# A minibinder for ATP synthase subunit delta

The starting design is a 71-residue minibinder against ATP synthase subunit delta from Thermotogota.

Target: MRFSAVAGRYARALLNVAIEKEKEEEYLRFLDLVCQIYESSRELFDNPILKPEKKISLIKEIMKSFGQEMDEFQERFLTLVFERKRQKLLRNIRDLFEYEKILSEQKVPANLSIAHSPEDEELSLLRKFVRKYALKDPVFDISIDESLIAGALVEFEGFRLDTTVQGRLKRIAREALKRGEMS

Starting binder: DLAEEILRLLSTDGEIYVEDGSVRIVAADGESITIPAPSPREARELAEELYRIWRRLQEDEARELKREIKS

The two are predicted to dock like this:
């Protein structure tokens, strides 16, 4: 596999959108079909005289004939690719998208400190957030810390997410002191 | 030194190639280095590690591109 810096940025950006929409498999199929369309007519799609809007319109028509619709984010993604003349990287973008998607299905250890035992719905929301940010499924090591009052503190891969009431109050107090509210 | 040369090459929009028993880093201007590895498997692992470093160095660019897609 070739690792390209530019292709990697496009792949990660699109994967993050796909994860937020819970459409990772659909977006991979989109990239597969786009690559096939591009590779079948490279001279047309590489021609700088043809405007990007026309190239995107043609791809949309061909995709529709295969029963696939392009959503607004997929369309915006392709527009950026063609506007910036990155279309020759489409195959590499697709391969790196798949690579990053597979990595996101791996586990990442995460420390979860929480004021009270979490309900299943709360854990599900925290898991979705960590997955979108880290691109990996968390394995929580849960600690109950009533001094947090409410909310959760999540730590993984050197990142820290603090949604606790204790953390919020500390931020409010810090901002009040900076503004001189306590003086 | 070699670590600084690797970081310099990774600071550009370049490419990393996995070859049999080595990793080749090519900068955007075509300048390259080849790093030998003990085995083809270890070459792949090294390339993936270098890519993860590169990925982190360009995290802001990827985040900005995501915002452009969603705009």
């Amino acid at each position: 596999m070739r690792f390209s810096a530019v292709a990697g940025r496009y792949a990660r950006a699109l994967l993050n959108v796909a994860i937020e929409k819970e459409k990772e498999e659909e977006y991979l199929r989109f990239l597969d079909l786009v690559c096939q369309i591009y590779e079948s007519s490279r001279e047309l799609f590489d021609n700088p005289i043809l405007k990007p809007e026309k190239k995107i319109s043609l791809i949309k028509e061909i995709m529709k004939s295969f029963g696939q619709e392009m959503d607004e984010f997929q369309e915006r993604f392709l527009t950026l690719v063609f506007e910036r003349k990155r279309q020759k990287l489409l195959r590499n973008i697709r391969d790196l998208f798949e690579y990053e998607k597979i990595l996101s299905e791996q586990k990442v250890p995460a420390n979860l400190s929480i004021a009270h035992s979490p309900e299943d719905e709360e854990l599900s929301l925290l898991r979705k957030f960590v997955r979108k940010y880290a691109l990996k499924d968390p394995v929580f090591d849960i600690s109950i810390d009533e001094s947090l009052i409410a909310g959760a503190l999540v730590e993984f891969e050197g990142f820290r997410l603090d949604t606790t009431v204790q953390g919020r109050l500390k931020r409010i107090a810090r901002e009040a002191l900076k503004r001189g509210e306590m003086s | 030194d070699l670590a600084e040369e690797i970081l310099r090459l990774l600071s550009t929009d370049g490419e990393i190639y996995v070859e049999d028993g080595s990793v080749r880093i090519v900068a955007a201007d075509g300048e390259s280095i080849t790093i030998p590895a003990p085995s083809p498997r270890e070459a792949r692992e090294l390339a993936e590690e270098l890519y993860r470093i590169w990925r982190r160095l360009q995290e802001d660019e990827a985040r900005e591109l995501k915002r452009e897609i969603k705009s």

The binder's first strand pairs with the target's N-terminal loop around Phe3. Its second helix runs along the target helix bearing Arg9, Arg12 and Ala13, ending beside Val17 and Phe73. All structures and binding outcomes here are computed, not measured. Each round edits the current lead, initially this design.

## W54Q/Q58T/L65A/K70R

Binder Trp54 covers target Phe3, Ser4 and Ala5, and Gln58 hydrogen-bonds to Arg9. Leu65 rests on Arg9, Tyr10 and Ala13, while Lys70 meets Val17, Phe73 and Glu20. The edited binder is predicted to underperform the lead badly. It cannot be placed reliably, perhaps because too much nonpolar surface goes at once.

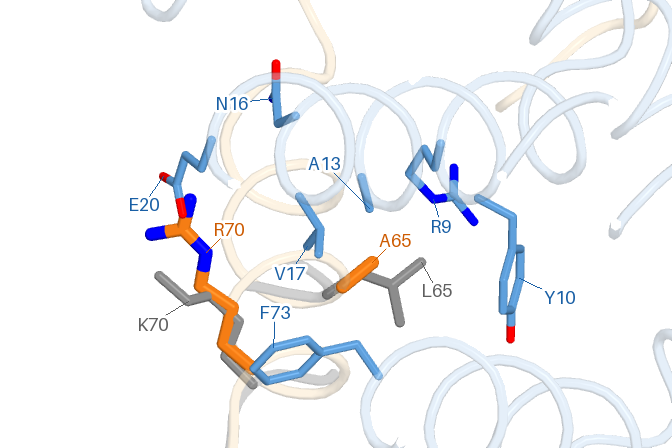
K70R and L65A overlaid on the earlier pose near target Tyr10, Ala13 and Phe73, with old side chains gray, new ones orange and target residues blue. Each close-up shows one of several predicted models, with close polar atoms joined by dashes; the text goes by what most predictions agree on, which may be fewer bonds.

## D13V/E15D/E61D/K70V

Binder Asp13, Glu15 and Lys70 form salt bridges with target Arg9, Arg2 and Glu20 respectively, and Glu61 leans on Arg9. These edits seem to hurt predicted binding greatly. Asp15 keeps its bridge and Asp61 gains one, but neither valine can pair with a charge, which may be the cost.

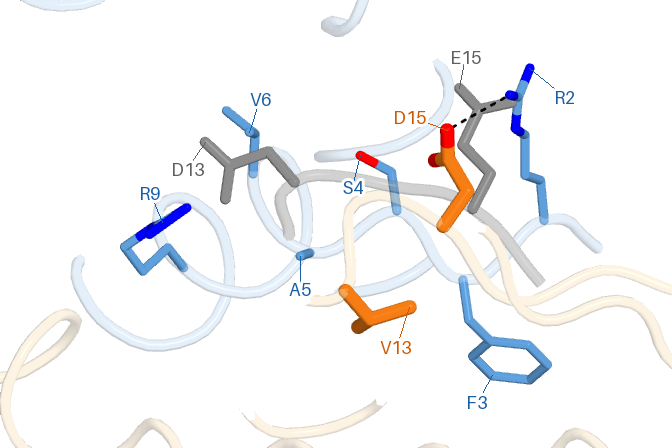
E15D and D13V beside target Arg2, Val6 and Arg9.

## Y17L/R52N/L65Y/E68Q

Binder Tyr17 touches target Arg2, Arg52 grazes Tyr99, Leu65 covers Ala13 and its neighbors, and Glu68 pairs with Arg84. The set weakens predicted binding. Tyr65 hydrogen-bonds to target Arg84 and Arg86 but leaves Ala13, and neutral Gln68 loses the salt bridge. The new bonds apparently do not compensate.

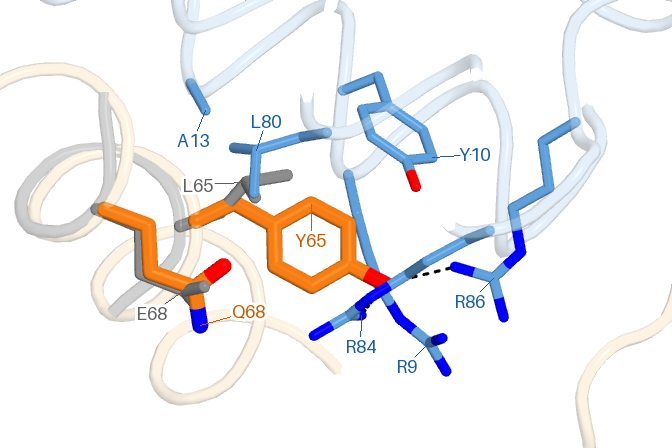
L65Y and E68Q near target Tyr10, Arg84 and Arg86, with the old binder overlaid on the new pose.

## W54Q/L65V/K70L

Binder Trp54 spans target Phe3 to Ala5, Leu65 reaches Arg9, and Lys70 pairs with Glu20. The variant is predicted to underperform the lead. Gln54 touches only Ala5, the shorter Val65 misses Arg9, and Leu70 keeps only the nonpolar contacts. Binder Gly14 also loses its backbone bond to Ala5, leaving several possible causes.

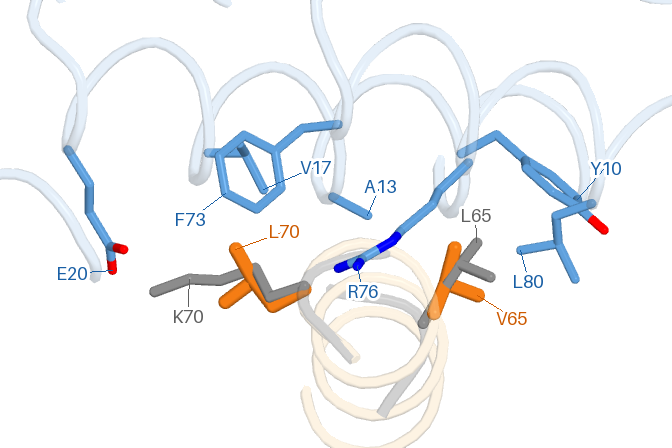
L65V and K70L beside target Tyr10, Ala13, Val17 and Phe73.

## I16E/Y17E/W54L/E61R

Binder Ile16 and Trp54 contact target Phe3, Tyr17 touches Arg2, and Glu61 lies against Arg9. These edits seem to hurt predicted binding. Glu16 keeps the strand pairing but sets a charge against Phe3's nonpolar ring, a possible penalty. Leu54 touches only Ala5, and Arg61 sits near Arg9's like charge.

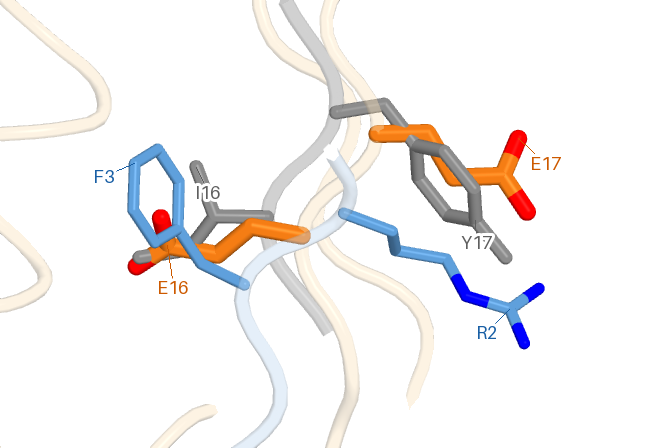
I16E and Y17E beside target Arg2 and Phe3.

## R44Q/R55K/A62P/L65M

Binder Arg44 grazes target Met1, Arg55 pairs with Glu100, Ala62 touches Arg12, and Leu65 covers Arg9, Tyr10 and Ala13. The set has essentially no effect on predicted binding and is not kept. Lys55 preserves the salt bridge and Met65 retains leucine's contacts, probably because both conserve the original chemistry. Pro62 also reaches Arg9.

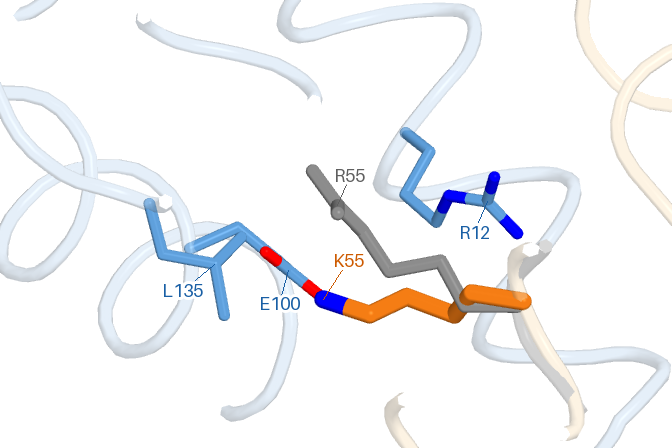
R55K beside target Arg12 and Glu100, with the old binder overlaid on the new pose.

## D13N/G14Q/E15D/R55Q

Binder Asp13, Glu15 and Arg55 pair with target Arg9, Arg2 and Glu100, while Gly14 bonds to Ala5's backbone. The variant is predicted to fall far below the lead. Gln14 keeps the backbone bond and Gln55 hydrogen-bonds to Gly8 and Glu100, but these salt bridges all vanish, a likely reason for the drop.

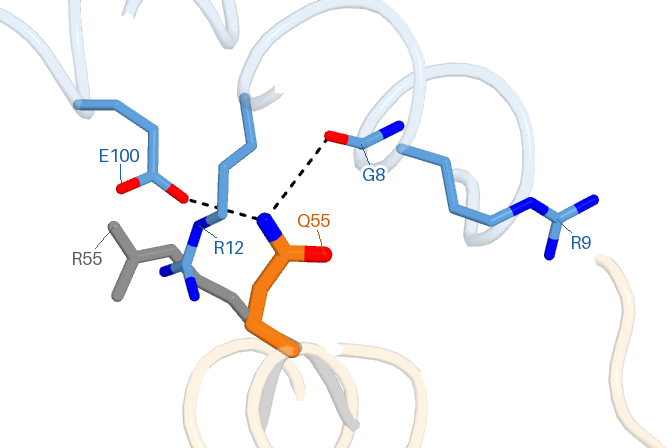
R55Q beside target Gly8, Arg12 and Glu100, with the old binder overlaid on the new pose.

## E15A/E68P

Binder Glu15 and Glu68 pair with target Arg2 and Arg84 at opposite ends of the interface. The edits seem to hurt predicted binding severely, and no dependable placement emerges. Both remove a charge partner, and proline may also distort the helix.

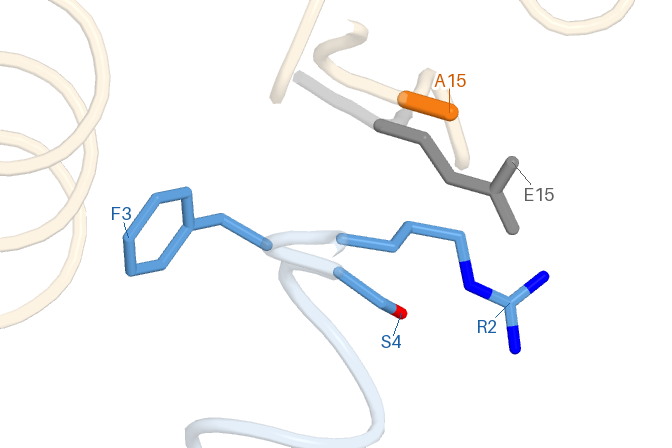
E15A overlaid on the earlier pose near target Arg2, Phe3 and Ser4.

## Y17T/R44Q/E49Q

Binder Tyr17 touches target Arg2, Arg44 brushes Met1, and Glu49 has no lasting contact. The set improves predicted binding and becomes the current lead. Thr17 still touches Arg2, and Gln44 brushes Phe3. Threonine generally suits strands, but the contacts do not explain the gain.

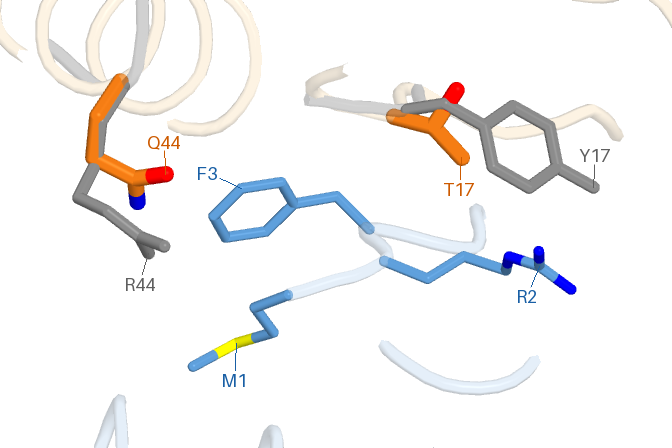
Y17T and R44Q near target Met1, Arg2 and Phe3, with the old binder overlaid on the new pose.

## W54S/E61K

Binder Trp54 covers target Phe3 to Ala5, and Glu61 rests against Arg9. The variant is predicted to outbind the lead and replaces it. Ser54 only grazes Ala5, and Lys61 brings a like charge near Arg9, so the contacts offer no explanation. Evidently neither the tryptophan nor the acid is essential.

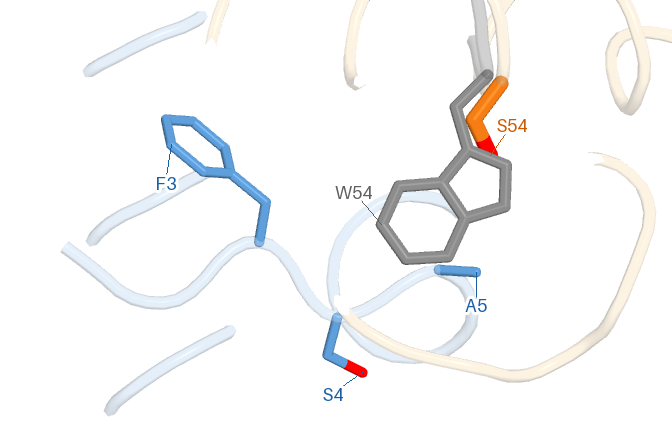
W54S beside target Phe3, Ser4 and Ala5.

## E59Q/L65Y

Binder Glu59 makes no steady contact, while Leu65 sits on target Arg9, Tyr10 and Ala13. The edits seem to hurt predicted binding sharply, leaving the binder's position uncertain. Tyrosine, also in a weaker variant in round 3, is the likelier cause, as its ring may fit this site poorly.

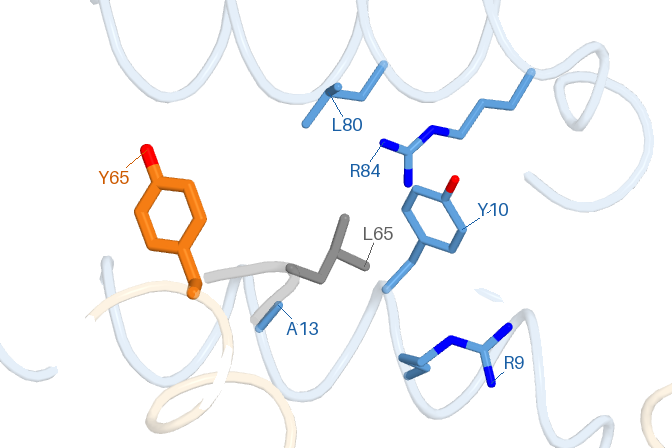
L65Y overlaid on the earlier pose near target Arg9, Tyr10 and Ala13.

## I16K/E48D/L65R/K70S

Binder Ile16 bonds to target Phe3's backbone, Glu48 hydrogen-bonds to Tyr99, Leu65 covers Ala13, and Lys70 lies across Val17 and Phe73. The set greatly weakens predicted binding, and no trustworthy pose results. Arg65 would put a charge on a largely nonpolar patch beside Arg9, and Ser70 is probably too short to cover Phe73.

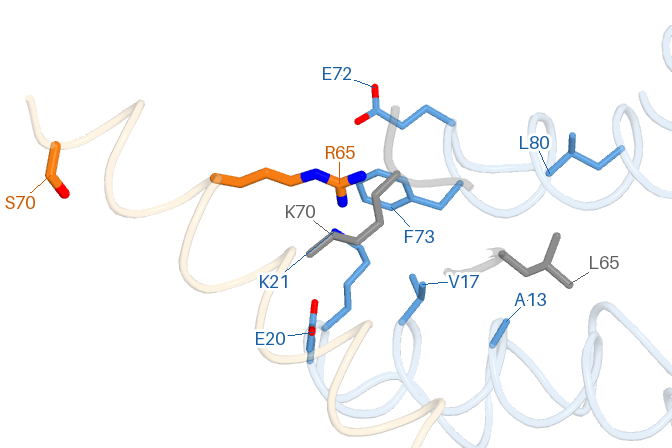
L65R and K70S overlaid on the earlier pose near target Ala13, Val17 and Phe73.

## E15N/E59Q/A62E/K70W

Binder Glu15 pairs with target Arg2 and Lys70 with Glu20. Ala62 grazes Arg9, Arg12 and Ala13, while Glu59 stays clear. The variant is predicted to trail the lead by far. Glu62 gains a bridge to Arg12 and Trp70 spreads to Lys21, but the bridges to Arg2 and Glu20 and the Gly14 backbone bond disappear. Those losses may outweigh the gains.

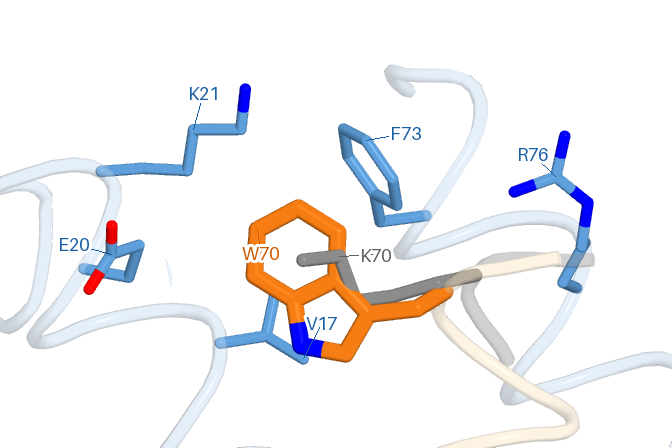
K70W beside target Val17, Glu20, Lys21 and Phe73.

## G14V/R41S/A62I/K70L

Binder Gly14 bonds to target Ala5, Arg41 stays clear, Ala62 hardly reaches the target helix, and Lys70 meets Val17, Phe73 and Glu20. These edits seem to help predicted binding, giving a new lead. Val14 keeps the backbone bond, Ile62 settles onto Arg9, Arg12 and Ala13, and Leu70 covers Val17 and Phe73. Fuller nonpolar packing may be responsible, although K70L was also in round 4's weaker variant.

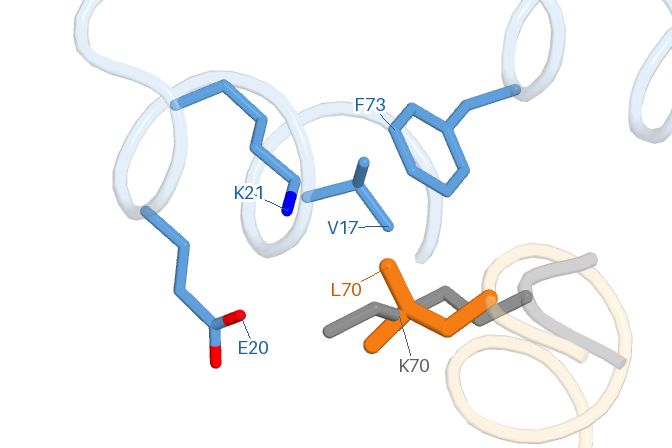
K70L beside target Val17, Glu20 and Phe73, with the old binder overlaid on the new pose.

## I62A/I69V

Binder Ile62 contacts target Arg9, Arg12 and Ala13, and Ile69 nestles among Ala13, Val17, Phe73 and Phe77. The pair weakens predicted binding. Ala62 only skims the helix and Val69 loses Ala13, suggesting that this surface needs side chains large enough to cover it.

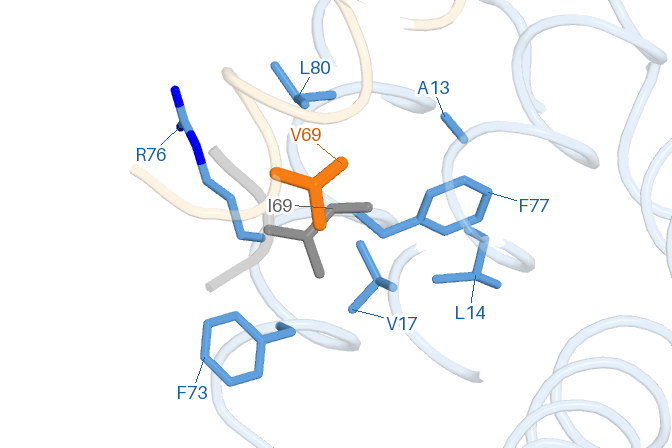
I69V among target Ala13, Val17, Phe73 and Phe77.

## E4D/K66A

Binder Glu4 has no steady contact, while Lys66 touches target Asn16 and pairs with Glu20. The variant is predicted to roughly match the lead and is not kept. Ala66 touches Ala13 instead, so the Glu20 bridge appears dispensable here.

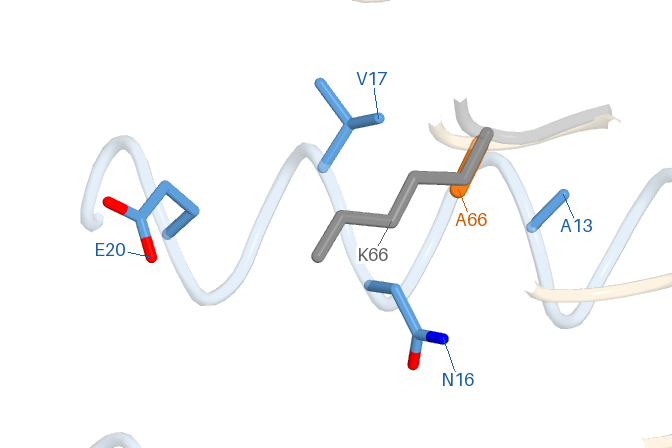
K66A near target Ala13, Asn16 and Glu20.

## D1R/Q58K

Binder Asp1 stays clear of the target, while Gln58 hydrogen-bonds to target Arg9 and the Ala5 backbone. The edits seem to hurt predicted binding greatly. Neither new residue holds a contact. Lys58 is the likelier cause, since lysine cannot accept a hydrogen bond and may be repelled by Arg9.

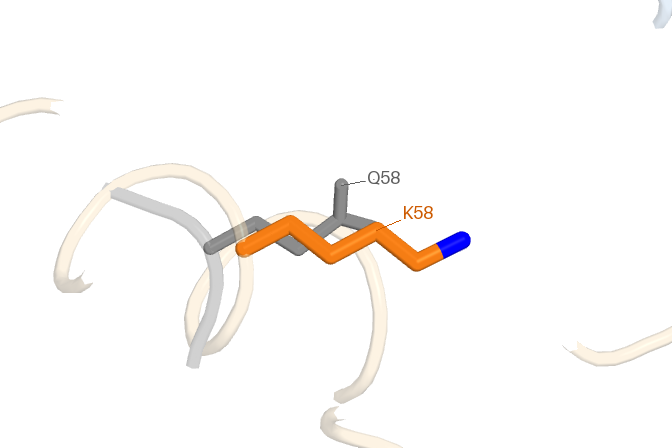
Q58K with the old binder overlaid on the new pose and no target residue near enough to draw.

## Final design

The round 14 design is the best overall, with a confidently modelled interface and far better predicted binding than the start. It carries G14V/Y17T/R41S/R44Q/E49Q/W54S/E61K/A62I/K70L.

Final binder: DLAEEILRLLSTDVEITVEDGSVRIVAADGESITIPAPSPSEAQELAEQLYRISRRLQEDKIRELKREILS

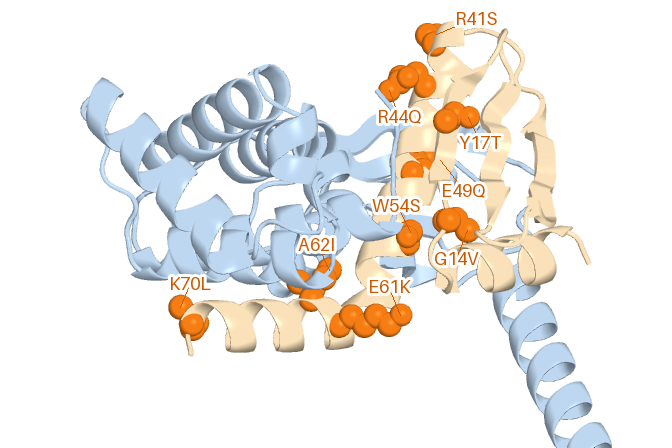
The final complex, with the target pale blue, the binder pale orange and changed side chains as orange spheres.

## What the predictions favor

Because edits came in groups, preferences at single positions are inferences. Along the target's Arg9 to Val17 helix face and Phe73/Phe77 patch, the predictions favor medium-sized nonpolar binder residues: Ile62, Leu65 (or methionine), Ile69 and Leu70. Smaller, aromatic or charged replacements at position 65 appear only in variants with weaker predicted binding.

Near the target's N-terminus, they favor backbone bonds from binder positions 14 and 16, with Asp13 facing Arg9 and Glu15 facing Arg2. Further along, they favor Gln58 bonding to Arg9, a positive residue at 55 for Glu100, and Glu68 for Arg84. Binder Tyr51 stays against target Phe3 and Tyr99 but was never varied.

Bulk at binder position 54 and salt bridges to target Glu20 look optional. The predictions argue against lysine at 58, removing the acids at 13, 15 and 68, and trading snug nonpolar packing for extra polar contacts.